The target is a bacterial deoxycytidine triphosphate deaminase, an enzyme that converts dCTP to dUTP. The site is a patch of loops and a helix, with charged side chains alongside several tyrosines. The binder is a 120-residue nanobody, numbered sequentially rather than by an antibody scheme. All structures and effects here are computed, not measured.

Target: MKTDSTELSSPTGIYSDREIAAALADGHIVCDPAPARINGSSVDVTLGYYFYRAGSQGKERLFNPFDETDVRRYFGEYKIAKPWHEVRRRIANQSVAGIDSIKGINDDHPVIVLRPNERILAHTHEFIGILPPGTTSMQARSTTGRIGISACYCAGWGDPGYINRWTMEVHNLNENEYIVLPVGYRIAQIVFSATGPVATEYAKASGNYQANISADLAAVKAAWRPWMLLPRAYASPVELPQPVAGLSEGLL

Starting nanobody: EVQLVESGGGLVQAGGSLRLSCAASGFTVSSYDMTWYRQAPGKEREWVAAIDSDGEIFYADSVKGRFTISRDNSKNTVYLQMNSLKPEDTAVYYCNVEAPGDDGGPYRYWGQGTQVTVSS

Structure prediction before any mutation:
Amino acid sequence: MKTDSTELSSPTGIYSDREIAAALADGHIVCDPAPARINGSSVDVTLGYYFYRAGSQGKERLFNPFDETDVRRYFGEYKIAKPWHEVRRRIANQSVAGIDSIKGINDDHPVIVLRPNERILAHTHEFIGILPPGTTSMQARSTTGRIGISACYCAGWGDPGYINRWTMEVHNLNENEYIVLPVGYRIAQIVFSATGPVATEYAKASGNYQANISADLAAVKAAWRPWMLLPRAYASPVELPQPVAGLSEGLL
Amino acid sequence: EVQLVESGGGLVQAGGSLRLSCAASGFTVSSYDMTWYRQAPGKEREWVAAIDSDGEIFYADSVKGRFTISRDNSKNTVYLQMNSLKPEDTAVYYCNVEAPGDDGGPYRYWGQGTQVTVSS
Repeated sequence: MKTDSTELSSPTGIYSDREIAAALADGHIVCDPAPARINGSSVDVTLGYYFYRAGSQGKERLFNPFDETDVRRYFGEYKIAKPWHEVRRRIANQSVAGIDSIKGINDDHPVIVLRPNERILAHTHEFIGILPPGTTSMQARSTTGRIGISACYCAGWGDPGYINRWTMEVHNLNENEYIVLPVGYRIAQIVFSATGPVATEYAKASGNYQANISADLAAVKAAWRPWMLLPRAYASPVELPQPVAGLSEGLL
Repeated sequence: EVQLVESGGGLVQAGGSLRLSCAASGFTVSSYDMTWYRQAPGKEREWVAAIDSDGEIFYADSVKGRFTISRDNSKNTVYLQMNSLKPEDTAVYYCNVEAPGDDGGPYRYWGQGTQVTVSS
């Protein structure tokens, strides 16, 4: 009979807070920096420093995401969250009068301002994920949703072995109000779930992958760049789908 | 390597003008927010003016209408045209950019500064 500590703590469903803590301690779950909050069955993730605003200043009415040049035109340059005292001067000219200070945000704290109805590309501060077996899902936090911010549209799934900063599509759904979000705000949460065996090389590793986790994470951190937030649809050829067996073609 | 070199400071009579330059290397000025700060003796460093990557320009209230920030992308240089100078404008003026550092986190790069002295 084979026994080890991972077998005794092998979750069969969604990881509880105790299972998350154990997985962090043995390196099966990676979160760097350490989690801001472990909830009953999730880990909160926080807003990072870099972002892209979407939308062309020009009068182009077509955005072609299959053209790298057009992606770069559409998103422009990445931006970096700046201290509140610098940012408030910039938005005062946009008819947001009388903002000298915001309770709960220090003057020196980096912020990202979301305009009414604005969508940005942002990221988690944390590098976070799970080694095989297991998978992840990014979920909304109730408080963030009640504020009128959507942070994880449709792309909240993380594959086994995916350890990185997560890109978020942060949208201010308020029609008239600017929202100032400080860097480090707990913007979303990650749920961890058990899976059966996966077909990757890491699916067969048991003890050895822990010996290399720090080196693998160091390489991921060294390679990360803000332009990795940009969509890369242009990098994958689009081909006609394979025909459906037994189905006639002929539709427009 | 990111470098910023300010120049154009000096001694000037009240009511006079100076133009400061910030020559940048290691990055493209049009891709980042470029900011001027100043620090008078015994005082904390004060934000003065900025031009962002979209070309939008911002000024501190104390200099609005007298100072003009601009950039020349062909020379990779940012300017601060200072008119109607007052003795209270006396300070060391610094150029600043914020960009990713070697560790991937944001880092503020500063020039050495250029002294502006306004005599009454």

Round 1 makes the substitution G105E in CDR3, where the glycine only grazes target Tyr50. The modelled interface improves. Glu105 forms a salt bridge with target Arg165, and binder Pro106 now packs against Tyr50. The likely gain is an acid reaching a positive charge that glycine leaves unpaired. This becomes the working design.

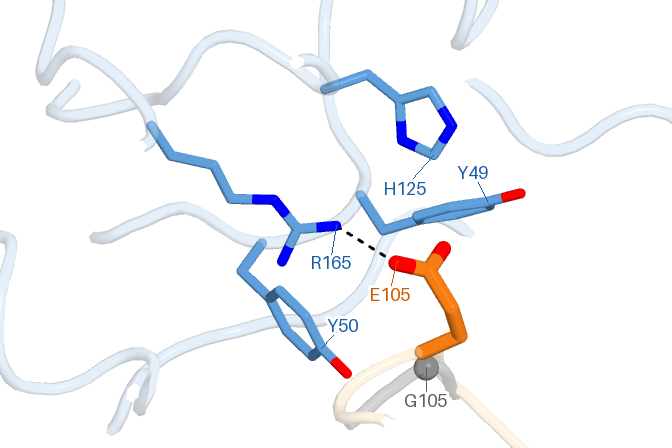
G105E near target Tyr49, Tyr50, His125 and Arg165, with the old side chain gray, the new one orange and target residues blue. The close-ups each come from a single predicted structure, whose polar contacts are dashed; a bond that most other predictions lack is treated as absent in the text.

Round 2 tries S31D + D54N + F58W. In CDR1, Ser31 brushes target Glu77, while in CDR2, Asp54 pairs with target Lys79 and Phe58 rests on target Arg90. Predicted binding is much weaker. Asp31 has no steady partner, Asn54 only skims Gln57 and Lys79, and Trp58 packs on Arg90 and Asn93. Losing the salt bridge and placing an acid near Glu77 could both cost something, but their effects can't be separated.

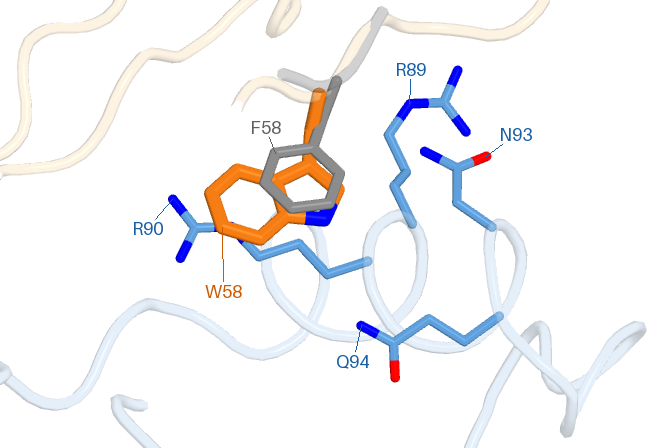
F58W beside target Arg89, Arg90, Asn93 and Gln94.

Round 3 is P100R, replacing a CDR3 proline that lies against target Tyr50, Tyr78 and Pro226. Computed binding goes down sharply. Arg100 keeps Tyr50 and Pro226 but loses Tyr78, and it brings its charge close to target Arg225. Repulsion probably adds to the loss of a compact ring that fits the tyrosines and stiffens the loop.

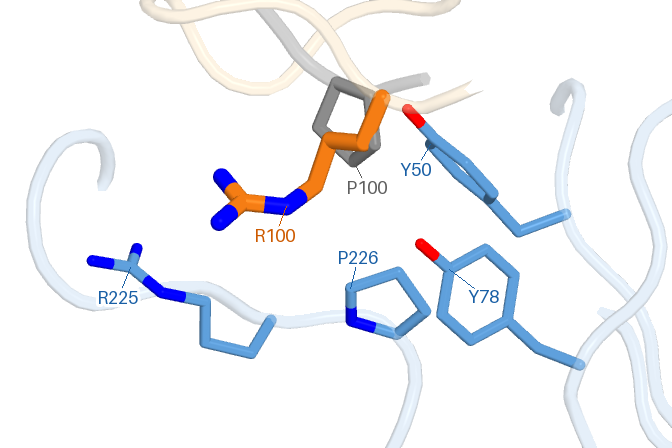
P100R among target Tyr50, Tyr78, Arg225 and Pro226.

In round 4, F58E replaces the ring resting on target Arg90. This is expected to hurt. Glu58 hardly reaches the arginine and makes no salt bridge, so it seems to give up a broad packing surface for nothing in return.

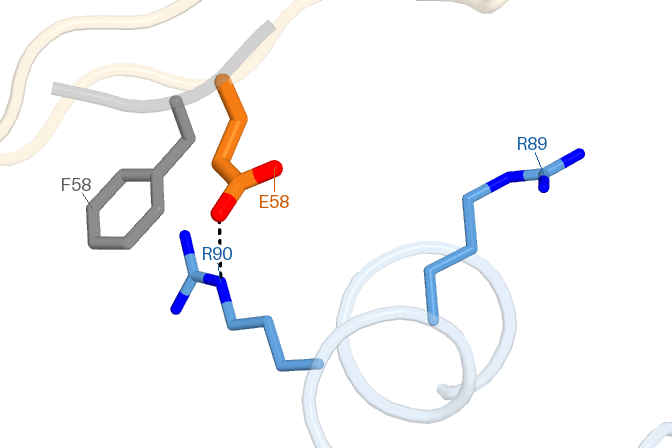
F58E next to target Arg89 and Arg90.

Round 5 combines F58Y + E98G + P100L. Phe58 packs on target Arg90, CDR3's Glu98 lies against target Ile80 and pairs with Lys82, and Pro100 contacts Tyr50, Tyr78 and Pro226. The combination is computed to be highly unfavorable. The nanobody can't be placed reliably, so there are no new contacts to read. Removing two CDR3 contact residues may loosen the loop, though no single substitution can be blamed.

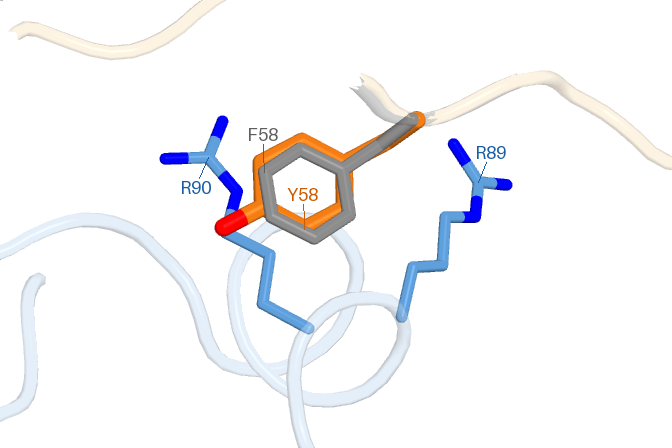
F58Y near target Arg89 and Arg90, with the variant laid onto the earlier design's pose.

Round 6 lengthens a CDR2 acid with D52E, where the aspartate makes only marginal contact with target Lys79. Predicted binding is stronger. Glu52 bridges both Lys79 and Arg90, presumably thanks to its extra methylene. The surrounding binder acids rearrange: Asp33 switches from Arg90 to Lys79, while Asp54 and Glu98 lose their salt bridges to Lys79 and Lys82, respectively. The working design now carries G105E + D52E.

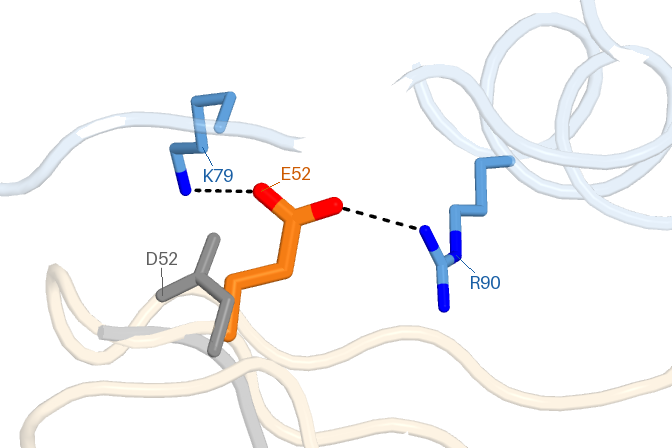
D52E with target Lys79 and Arg90.

Round 7 tests S31M + A99P + E105R. Ser31 and CDR3's Ala99 lightly touch target Glu77 and Ile80, respectively, and Glu105 pairs with target Arg165. The modelled interface deteriorates severely, and no trustworthy pose emerges. A positive charge facing Arg165 is a plausible cause, but the new proline could also distort CDR3, and the methionine's part is unknown.

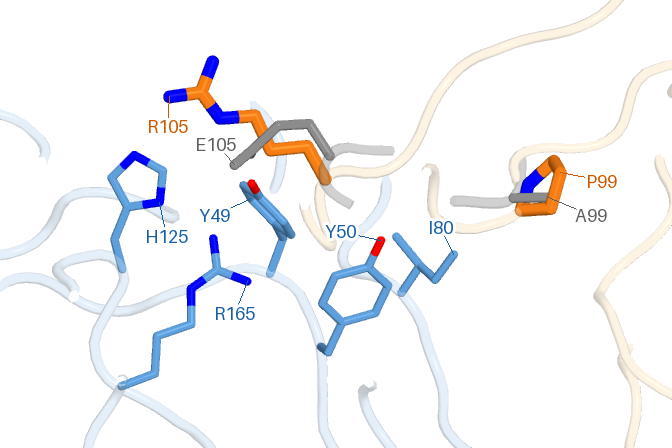
E105R and A99P near target Tyr49, Tyr50, Ile80, His125 and Arg165, with the variant laid onto the earlier design's pose.

Round 8 brings Y32E + T35P + E105F. In CDR1, Tyr32 packs on and hydrogen-bonds to target Tyr78, and Thr35 just reaches target Glu86. Glu105 again starts out paired with Arg165. Computed binding falls a long way. Glu32 keeps the hydrogen bond without the packing, Pro35 has no lasting contact, and Phe105 trades the salt bridge for packing on target Tyr49 and His125. New contacts elsewhere, including backbone hydrogen bonds to target Arg89 and Arg165, don't compensate. Either lost interaction could matter, as could a proline in a β-strand.

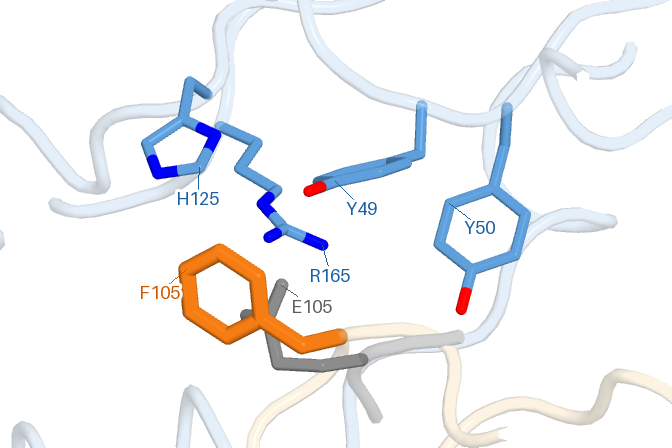
E105F among target Tyr49, Tyr50, His125 and Arg165.

Round 9 is D33E, at a CDR1 aspartate that bridges target Lys79 and Lys82 and also packs on Lys82. Predicted binding is weaker. Glu33 pairs with Lys82 and Arg90 but comes near the like charge of target Glu86. Binder Tyr32 loses its hydrogen bond to Tyr78, although Glu98 regains Lys82. With Glu52 already reaching Arg90, a second long acid may fit poorly in this setting.

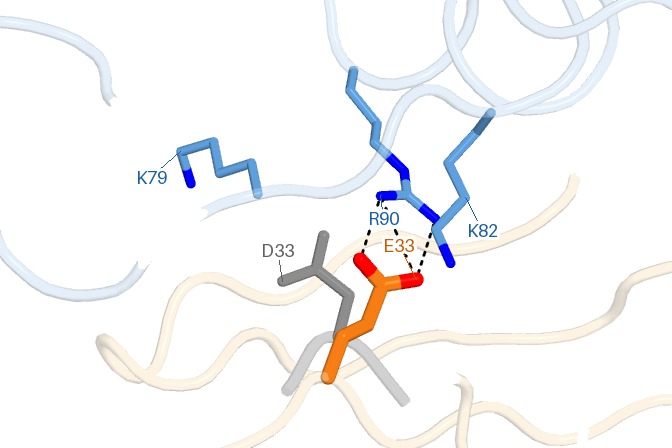
D33E with target Lys79, Lys82 and Arg90.

Round 10 uses E52L to replace the glutamate spanning target Lys79 and Arg90. This is expected to hurt badly. Leu52 merely packs on Arg90, and binder Asp33 shifts from Lys82 to Arg90. Leucine is similar in size to glutamate, so the missing negative charge between two basic residues is the likely problem.

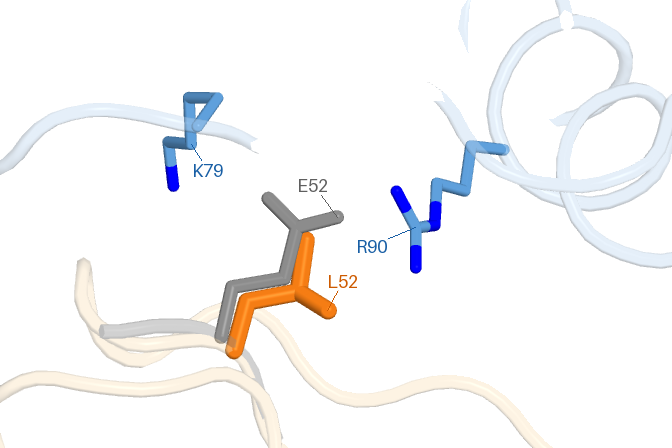
E52L beside target Lys79 and Arg90.

Round 11 applies S30V + E98A + P100L. CDR1's Ser30 grazes target Glu77, Glu98 packs on target Ile80, and Pro100 sits against Tyr50 and Tyr78. The modelled interface deteriorates greatly. Val30 finds no steady partner, Ala98 still touches Ile80, and Leu100 contacts Tyr50 and Pro226 but not Tyr78. That loss echoes P100R and suggests proline fits particularly well, although the other two substitutions may contribute.

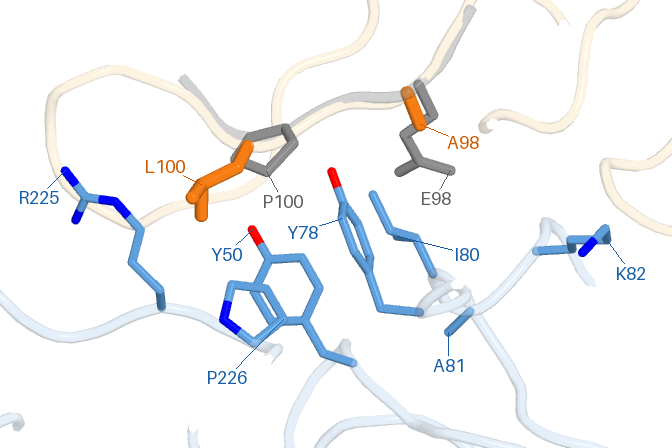
P100L and E98A near target Tyr50, Tyr78, Ile80, Lys82, Arg225 and Pro226.

Round 12 makes Y32D, at the tyrosine that packs on and hydrogen-bonds to target Tyr78. Computed binding goes down. Asp32 instead contacts target Ile80 and pairs with Lys82, and binder Asp33 loses Lys79. Several polar contacts appear elsewhere, but they apparently don't make up for the aromatic contact.

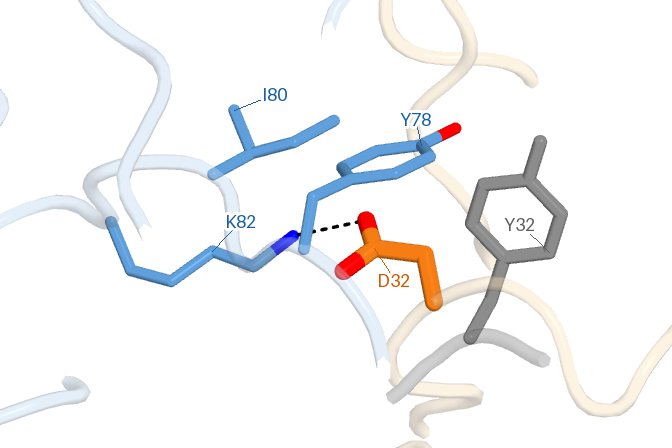
Y32D with target Tyr78, Ile80 and Lys82.

Round 13 joins D33E + E52D + F58W. Beforehand, Asp33 bridges target Lys79 and Lys82, Glu52 bridges Lys79 and Arg90, and Phe58 packs on Arg90. Together they are computed to be favorable. Glu33 pairs with Arg90 and packs on Lys82, though it is still close to target Glu86. Asp52 pairs with Lys79, Trp58 covers Arg90, and binder Asp54 and Glu98 recover their bridges to Lys79 and Lys82.

Since D33E alone is unfavorable in round 9, context evidently matters: one long and one short acid at positions 33 and 52 may share these partners better than two long ones. Trp58 may help too, but its effect isn't isolated. All three substitutions enter the working design.

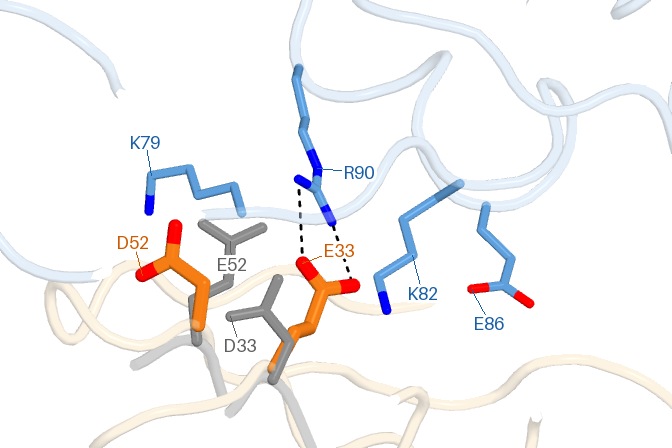
D33E and E52D among target Lys79, Lys82, Glu86 and Arg90.

Round 14 tries S53Y, where the CDR2 serine packs on target Glu77 and hydrogen-bonds to Lys79. Predicted binding is far weaker. Tyr53 lies against both residues without the hydrogen bond, and binder Glu56 loses its salt bridge to target Arg115. The bulky ring probably nudges CDR2 out of position.

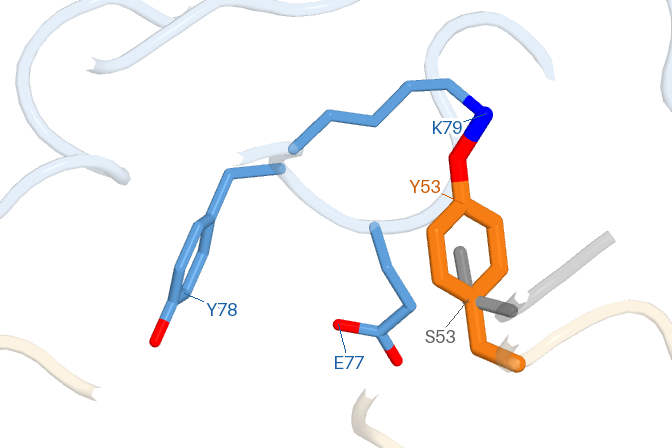
S53Y beside target Glu77, Tyr78 and Lys79.

Round 15 is R108K. This CDR3 arginine pairs with target Glu86 while sitting near the positive charge of target Lys82. The substitution is computed to be unfavorable. Lys108 scarcely contacts Glu86, framework Tyr37 stops packing on that residue, and the bridge from binder Glu56 to Arg115 disappears. Charge alone seems insufficient here, as arginine's longer reach and forked tip likely secure the pair.

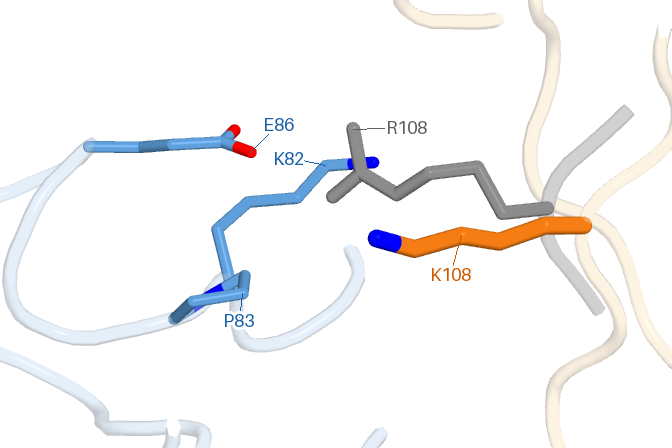
R108K near target Lys82, Pro83 and Glu86.

In round 16, D54I replaces an aspartate that hydrogen-bonds to target Gln57 and pairs with Lys79. The modelled interface deteriorates markedly. Ile54 makes no stable contact, and binder Tyr32 and Ser53 lose their hydrogen bonds to Tyr78 and Lys79. A branched hydrophobic side chain can't replace these polar interactions, and it appears to unsettle its neighbors.

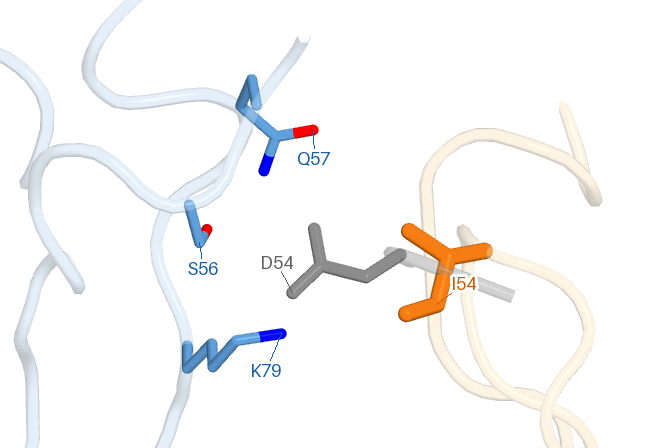
D54I with target Ser56, Gln57 and Lys79.

The best design overall is the one from round 13. It differs from the start by D33E + F58W + G105E, with position 52 back at aspartate. Its interface is modelled with confidence, and its predicted binding is much stronger than the starting nanobody's.

Final nanobody: EVQLVESGGGLVQAGGSLRLSCAASGFTVSSYEMTWYRQAPGKEREWVAAIDSDGEIWYADSVKGRFTISRDNSKNTVYLQMNSLKPEDTAVYYCNVEAPGDDGEPYRYWGQGTQVTVSS

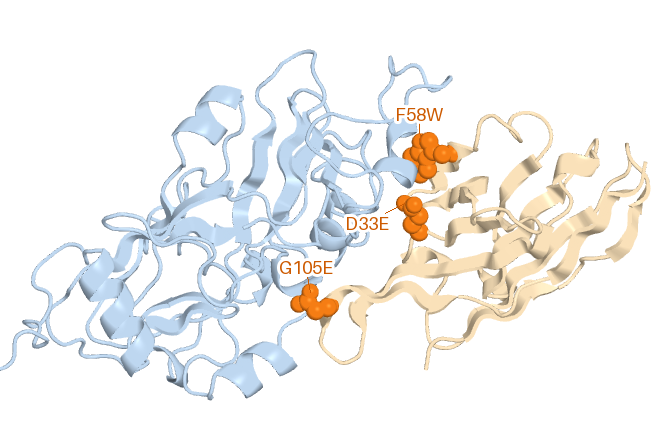
The whole final complex, with the target pale blue, the binder pale orange and the side chains that differ from the start as orange spheres.

For this target, the predictions favor well-placed acids facing its basic residues: binder Glu105 for Arg165, Asp52 and Asp54 for Lys79, Glu33 for Arg90 and Glu98 for Lys82. The lengths at positions 33 and 52 are best chosen together. They also favor rings for packing, with Tyr32 on target Tyr78, Pro100 against Tyr50 and Tyr78, and an aromatic at 58 over Arg90. Position 53 does better with a small polar serine, and 108 with an arginine that reaches target Glu86. Binder Tyr37, Trp47, Glu56, Asp61 and Pro106 also make contacts, but they remain untested.

The predictions argue against hydrophobic residues at 52 or 54, bulk at 53, arginine at 100 and lysine at 108, and less directly against giving up the acid at 105. Even on this basic surface, an acid is expected to hurt where it replaces the aromatic ring at 32 or 58.